# Editing a minibinder against a Pseudomonas DUF4376 protein

Our target is a DUF4376 domain-containing protein from Pseudomonas.

Target sequence: MLYAIQFDVQGQPLAQCLYRLDSYDAFELPADQHECTEAQYHDYASQRLVSGKVRLASEADLLPAAVAARLAVIAEACNTTILEGFASKALGAEHRYPAKLTDQSNLQASVLASLFPGLAEDWATPFWCQDAAGSWAYRPHTAAQIQRVGTDGKDAINACIAQKIQLEEQLAKAKTLAEVEAITWTAPQ

Starting binder, 67 residues: MAKEKKRTALLEVRRGPDGKITVTAEVTETEEENGKKTKKLKILNMEMPGEIDQELLKNMFELIKNL

Structure prediction before any mutation:
Amino acid sequence: MLYAIQFDVQGQPLAQCLYRLDSYDAFELPADQHECTEAQYHDYASQRLVSGKVRLASEADLLPAAVAARLAVIAEACNTTILEGFASKALGAEHRYPAKLTDQSNLQASVLASLFPGLAEDWATPFWCQDAAGSWAYRPHTAAQIQRVGTDGKDAINACIAQKIQLEEQLAKAKTLAEVEAITWTAPQ
Amino acid sequence: MAKEKKRTALLEVRRGPDGKITVTAEVTETEEENGKKTKKLKILNMEMPGEIDQELLKNMFELIKNL
């Protein structure tokens, strides 16, 4: 049997290849394939082509892809945390507010409306929120209350972005796969 | 989110007891995306007269490439 690995032009593994021939005398591997051991064949995803040689990827070889993968995980976790919503005590007791993109737009519009001149003293806007018992309802908010929700929402988003930036800075300094793996998302308070 | 892809190619070319060449090509691709796994398997089996030479093997490589 003959074991080979197909590599791209950067020396990254594309496929593991196995040849079972009666004779290898007339056999020439394609130019992008390199003969390897059975062990290297079975672990082909961990191999690299360096100066015409098949060798195990070093930690340094793996680090850029691991950092990139970790950045993507953190970015998605950040976005997920933002979209899950935020808490505000604008109504006195803590309520949760939705923060999907349409909810963010509705909140912005409601805050803008609360800033127009000539509002009645009893002006209020209904806004969808969840109380501590888990009950969702349209609840009236005064101008001051909806502006407080707007500030709390902005601060929650900014805290998530600041956490992401901090983790990105830690990842830029990581020198080992273990250091990369230790850099994890924790939702800010 | 993350995609992981694995490709395995097998080429077997043997002369049978009847003097015909038997060619077996097998390509397996597995892909994992967001915890979902898919597997694609393509198998080609052929018999032909002639000799096992570089031209035959080159043609089989091109065939495997299109599987």

Every structure and binding outcome here is a computational prediction, and none comes from an assay.

## Val13→Leu

We begin on the binder's first strand, where Val13 packs against target Leu21 and makes backbone hydrogen bonds with Arg20 and Asp22. With leucine in place, the binder appears in the model to match the starting design, which remains the current lead. Leucine keeps the Leu21 and Arg20 contacts but loses the Asp22 bond, so either aliphatic side chain seems acceptable.

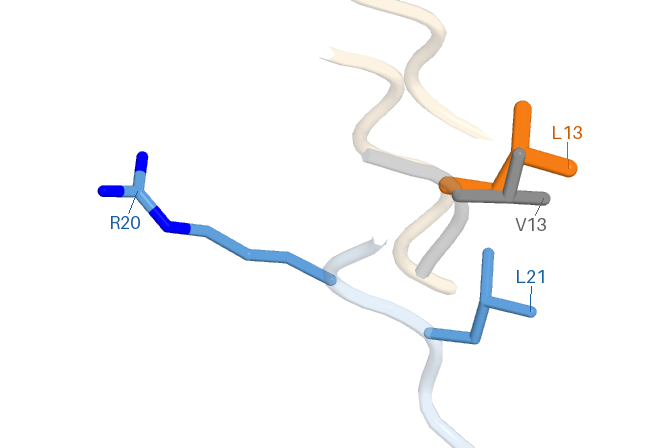
Val13→Leu beside target Arg20 and Leu21, with the old side chain gray, the new one orange and target residues blue. Here and below, any dashes link polar atoms that lie close in one sampled model; the text counts only contacts that most of the models share.

## Met1→Leu + Arg7→Lys + Leu10→Ile

Binder Met1 grazes target Glu76, and Leu10 rests on Leu18 and Arg20. Arg7 packs on target Ala15 and hydrogen-bonds to Gln16 and Tyr44. The model predicts impaired binding. Lysine preserves arginine's contacts, but Ile10 loses target Arg20 and binder Leu57 loses Leu21. That lost packing may outweigh new polar contacts with target Gln16 and Asp32.

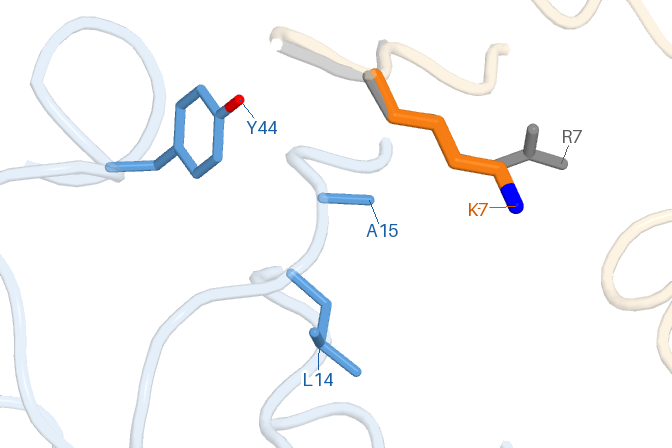
Arg7→Lys near target Leu14, Ala15 and Tyr44.

## Ala9→Val + Arg14→Tyr + Asp53→Ala

Binder Ala9 pairs its backbone with target Gln16 and Leu18, Arg14 forms a salt bridge with Asp22, and Asp53 brushes Ala26. We change all three, and predicted binding declines sharply. No reliable pose emerges. Tyrosine cannot supply the salt bridge, which is one possible cause.

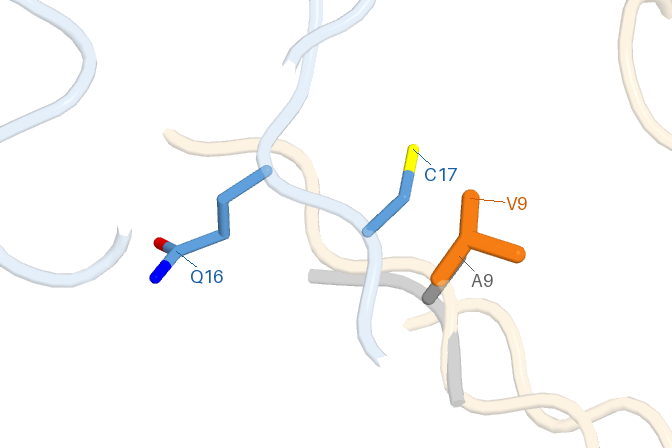
Ala9→Val near target Gln16 and Cys17.

## Glu12→Asp + Ile52→Val

Binder Glu12 lies against target Arg20, while Ile52, in a loop, skims Asp22 and Ala26. Predicted affinity turns out about unchanged. The shorter aspartate still reaches Arg20, and Val52 has no lasting contact, suggesting that the loop's light touch matters little.

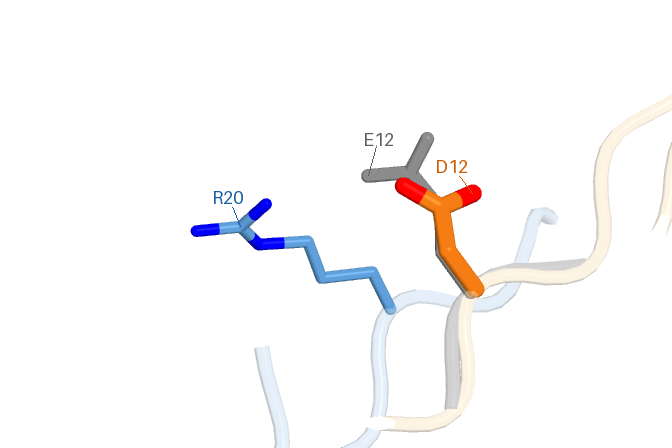
Glu12→Asp beside target Arg20.

## Leu10→Ile + Glu12→Arg

Binder Leu10 and Glu12 both touch target Arg20. This variant is expected to bind about as tightly as the current lead. Its pose differs, however, with Ile10 on target Leu21 and Arg12 on Tyr19. Perhaps the shift keeps two positive charges apart. We keep the current lead.

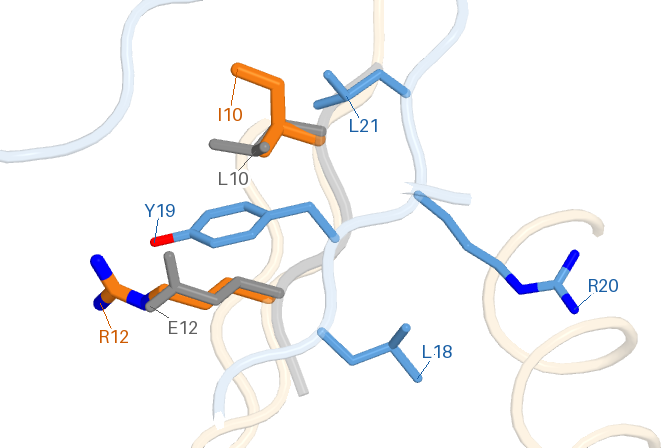
Leu10→Ile + Glu12→Arg near target Leu18, Tyr19, Arg20 and Leu21, with the old binder laid onto the new pose.

## Arg7→Ser + Leu57→Arg

Binder Arg7 sits by target Ala15 and Tyr44, and Leu57, on the binder's helix, packs against Leu21 and Phe27. Modelled binding after these edits is far worse than the current lead's, with no dependable pose. Shortening residue 7 or putting charge on a hydrophobic patch could each be responsible.

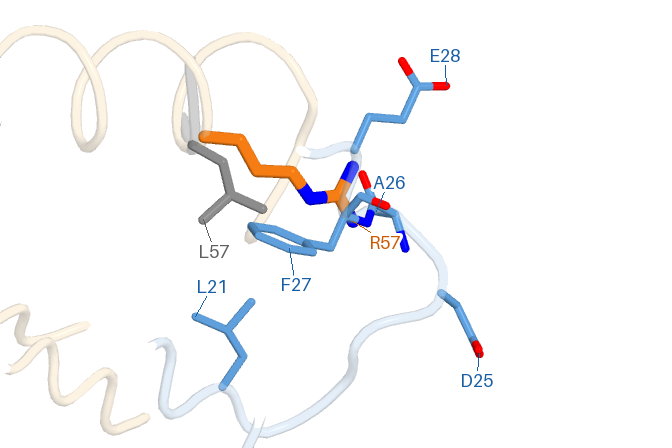
Leu57→Arg near target Leu21, Ala26 and Phe27, overlaid on the earlier pose.

## Ala9→His + Leu57→Asp

Binder Ala9 pairs with the target strand, and Leu57 covers target Leu21 and Phe27. With histidine and aspartate in place, the binder is predicted to fall far short of the current lead. The model cannot place it confidently. Histidine may crowd the paired strands, and aspartate is costly to bury.

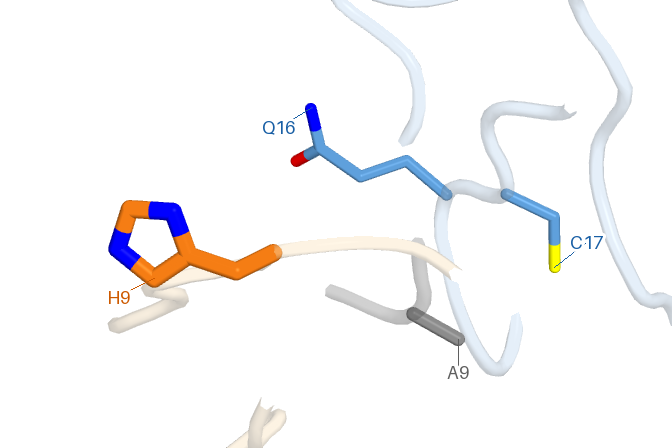
Ala9→His near target Gln16 and Cys17, overlaid on the earlier pose.

## Val13→Leu + Pro49→Glu

Binder Val13 touches target Leu21, while Pro49, in a loop, has no lasting target contact. The model predicts improved binding, and this becomes the current lead. Leu13 behaves as it did alone, when it was neutral, which points to Glu49 or the combination. Glu49 makes no steady contact either, so the interface doesn't explain the gain.

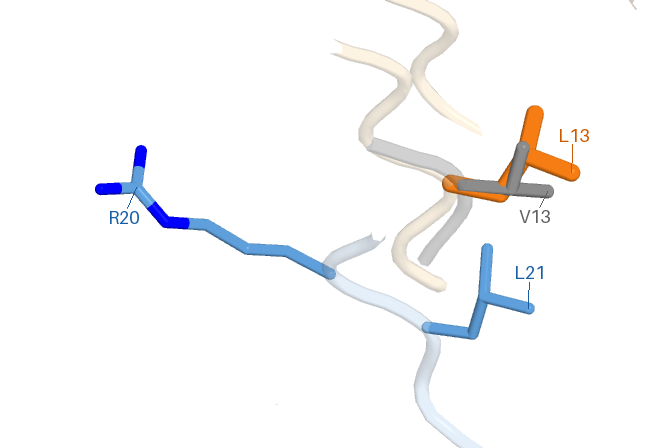
Val13→Leu beside target Arg20 and Leu21.

## Arg7→Glu

We reverse the charge of binder Arg7, the neighbor of target Ala15, Gln16 and Tyr44. The predicted outcome is a steep decline, with no trustworthy pose. This edit stands alone, so the position clearly matters to the model. It may prefer a long, positive side chain, although arginine showed no salt bridge to the target.

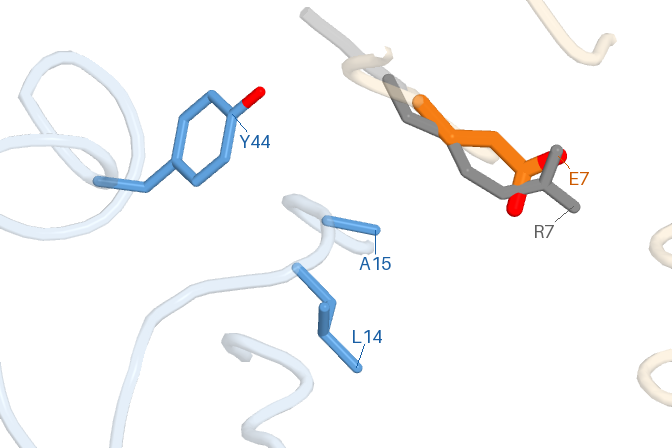
Arg7→Glu near target Leu14, Ala15 and Tyr44.

## Ala9→Leu + Glu12→Asp + Leu13→Tyr

Binder Ala9 contributes backbone bonds, Glu12 touches target Arg20, and Leu13 touches Leu21. Computed affinity turns out lower. Leu9 adds packing on target Cys17, and the other two positions keep their partners, but binder Arg14 loses its salt bridge to Asp22. That loss may contribute, though we cannot pin it on one edit.

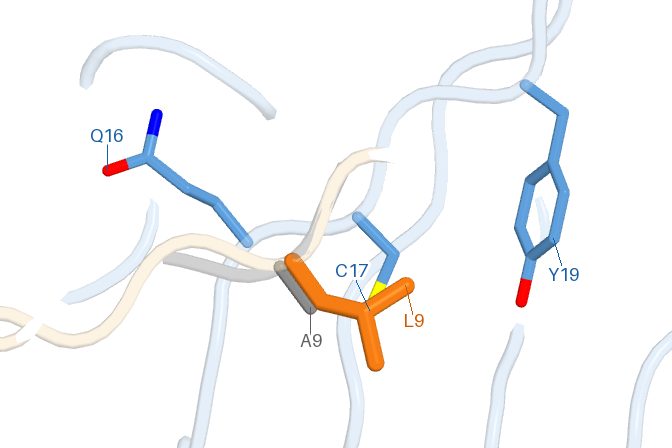
Ala9→Leu near target Gln16, Cys17 and Tyr19.

## Ala9→Val

Now we change only binder Ala9, which bonds to target Gln16 and Leu18. Taken alone, this variant is predicted to bind more tightly, and it becomes the current lead. Valine keeps the backbone bonds and packs on target Cys17, while binder Gln54 engages Glu28. A compact, branched residue suits a strand and probably fills spare room here. Its earlier failure therefore likely came from the accompanying edits.

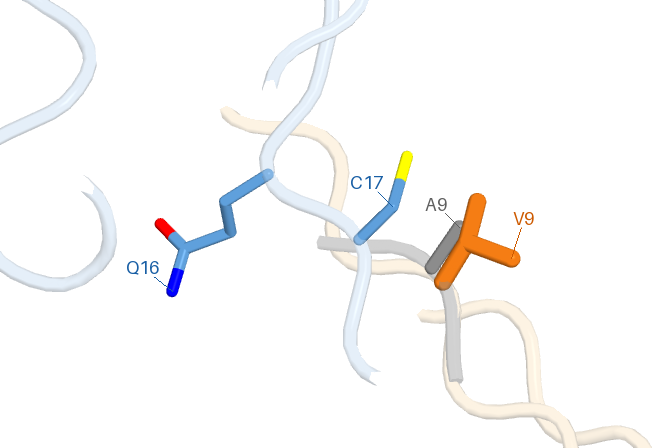
Ala9→Val near target Gln16 and Cys17.

## Arg7→Lys + Thr8→Lys + Phe61→Lys

Binder Arg7 and Thr8 both contact target Gln16, and the helix's Phe61 packs on Tyr19, Phe27 and Pro30. Predicted binding is far worse than the current lead's. Positions 7 and 8 keep their contacts. Lys61 bonds to the backbone of target Glu28 but loses Tyr19, and binder Lys6 loses Tyr44. Charge on that largely nonpolar surface is a plausible cause.

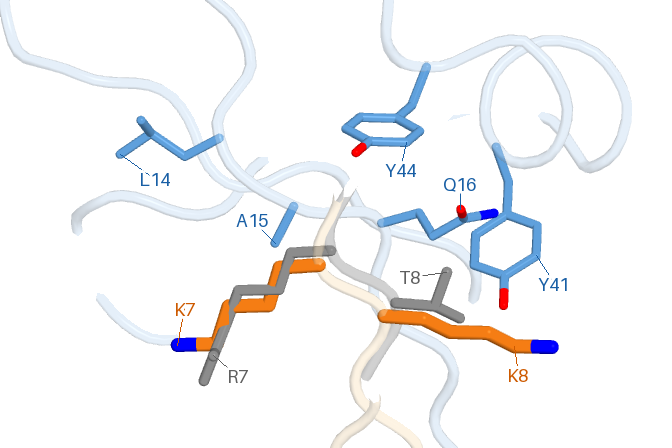
Arg7→Lys + Thr8→Lys near target Ala15, Gln16, Tyr41 and Tyr44.

## Arg7→Lys + Arg15→Val + Leu41→Thr

Binder Arg7 lies by target Ala15 and Tyr44, Arg15 bonds through its backbone to Asp22, and Leu41, on the third strand, has no stable target contact. With these edits, the binder is predicted to outbind the current lead, and takes its place. Lys7 and Val15 retain the old contacts, and Thr41 adds none. Binder Leu57 trades target Leu21 for Ala26, and Gln54 releases Glu28. These shifts don't readily explain the gain, and no single edit earns the credit.

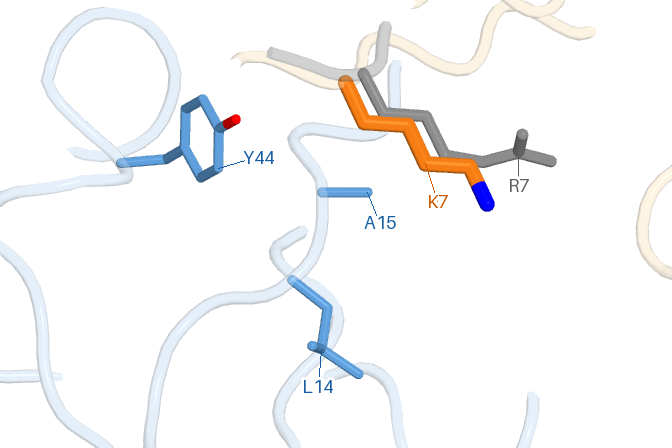
Arg7→Lys near target Leu14, Ala15 and Tyr44.

## Lys7→Met + Leu10→Arg + Leu57→Tyr

Binder Lys7 packs on target Ala15, Leu10 on Leu18 and Arg20, and Leu57 on Ala26 and Phe27. The model predicts severely impaired binding and finds no convincing pose. Methionine removes a charge, arginine may repel target Arg20, and tyrosine may be too bulky. We cannot separate these explanations.

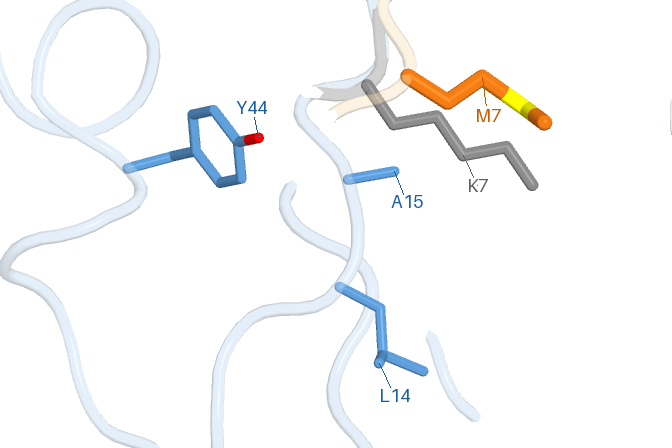
Lys7→Met near target Leu14, Ala15 and Tyr44, overlaid on the earlier pose.

## Lys7→Arg + Leu10→Ile + Phe61→Leu

Binder Lys7 and Leu10 lie along the target strand, and Phe61 covers target Tyr19, Phe27 and Pro30. We swap each for a similar residue, and the predicted outcome is essentially no change, so the current lead stays. Arg7 keeps lysine's contacts. Ile10 loses target Arg20 and Leu61 loses Phe27, but binder Leu57 regains Leu21 and Gln54 bonds to Glu28, which may compensate.

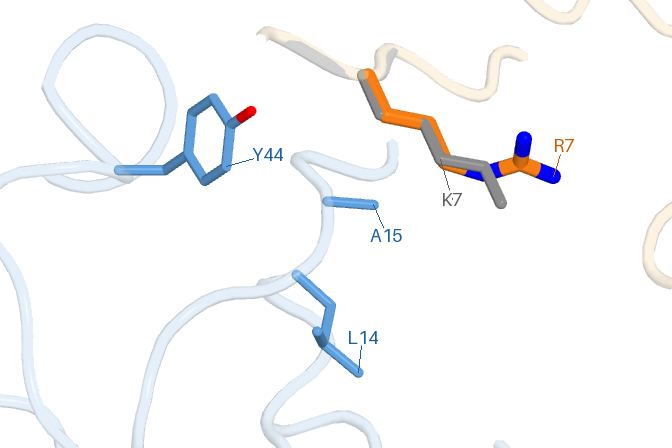
Lys7→Arg near target Leu14, Ala15 and Tyr44.

## Lys6→Tyr + Leu11→Lys + Phe61→Leu

Binder Lys6 leans on target Tyr44. Leu11 pairs with target Leu18 and Arg20 and, like Phe61, packs on Tyr19. Predicted affinity turns out much lower, and the pose is uncertain. Leu61 was just tolerated, so suspicion falls on the others, especially a lysine replacing leucine in the middle of the interface.

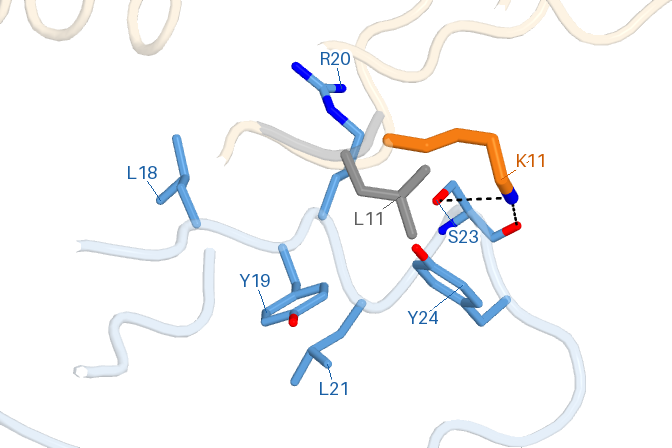
Leu11→Lys near target Leu18, Tyr19, Arg20 and Leu21.

## Lys6→His + Leu57→Lys

Binder Lys6 contacts target Tyr44, and Leu57 contacts Ala26 and Phe27. This variant is expected to bind far less tightly than the current lead. No credible pose appears. Lysine seems ill-suited to the nonpolar patch, although His6 could share the blame.

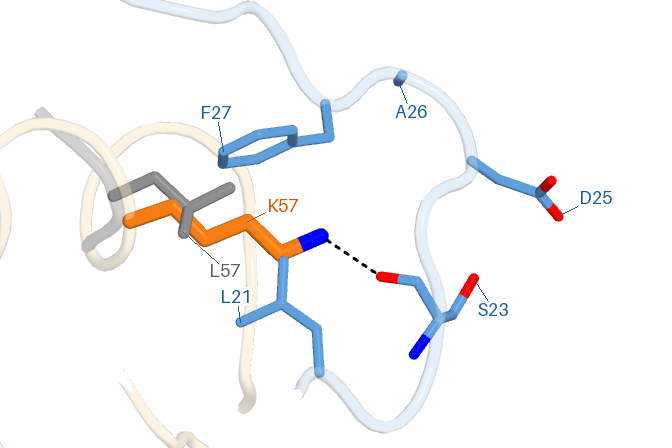
Leu57→Lys near target Leu21, Ala26 and Phe27.

## Glu12→Asp

In the current lead, binder Glu12 both packs against target Arg20 and forms a salt bridge with it. Modelled binding after this edit is far worse. Aspartate keeps the bridge but loses the packing, and binder Arg14 now sits near the like-charged Arg20. Length seems to matter here. Asp12 was tolerated earlier alongside Val52, with that same charge proximity but its packing intact, so the cost apparently depends on context.

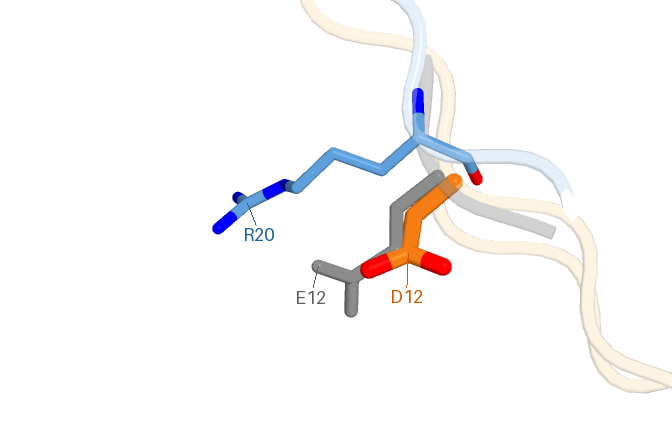
Glu12→Asp beside target Arg20.

## What this target wants

The best design carries Arg7→Lys + Ala9→Val + Val13→Leu + Arg15→Val + Leu41→Thr + Pro49→Glu. It is predicted to bind far better than the start, with a confidently modelled interface.

Final sequence: MAKEKKKTVLLELRVGPDGKITVTAEVTETEEENGKKTKKTKILNMEMEGEIDQELLKNMFELIKNL

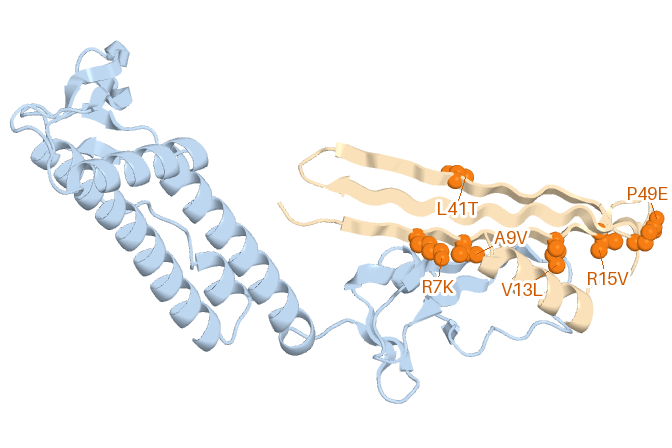
The final complex, with the target pale blue, the binder pale orange and changed side chains as orange spheres.

The predictions favor a binder strand paired, backbone to backbone, with target residues Gln16 to Asp22. Along that strand, they favor lysine or arginine at 7, valine at 9 against target Cys17, and aliphatic residues at 10, 11 and 13 against Leu18, Tyr19 and Leu21. Binder Glu12 and Arg14 supply complementary charges for target Arg20 and Asp22, while Lys6 rests on Tyr44.

On the binder's helix, they favor leucine at 57 and phenylalanine or leucine at 61, covering the target surface around Tyr19, Phe27 and Pro30.

The clearest things to avoid are glutamate at 7 and, in the final design, aspartate at 12. Charge at 11, 57 or 61 and larger residues at 9 also look unfavorable in the predictions, though these were only tested alongside other edits.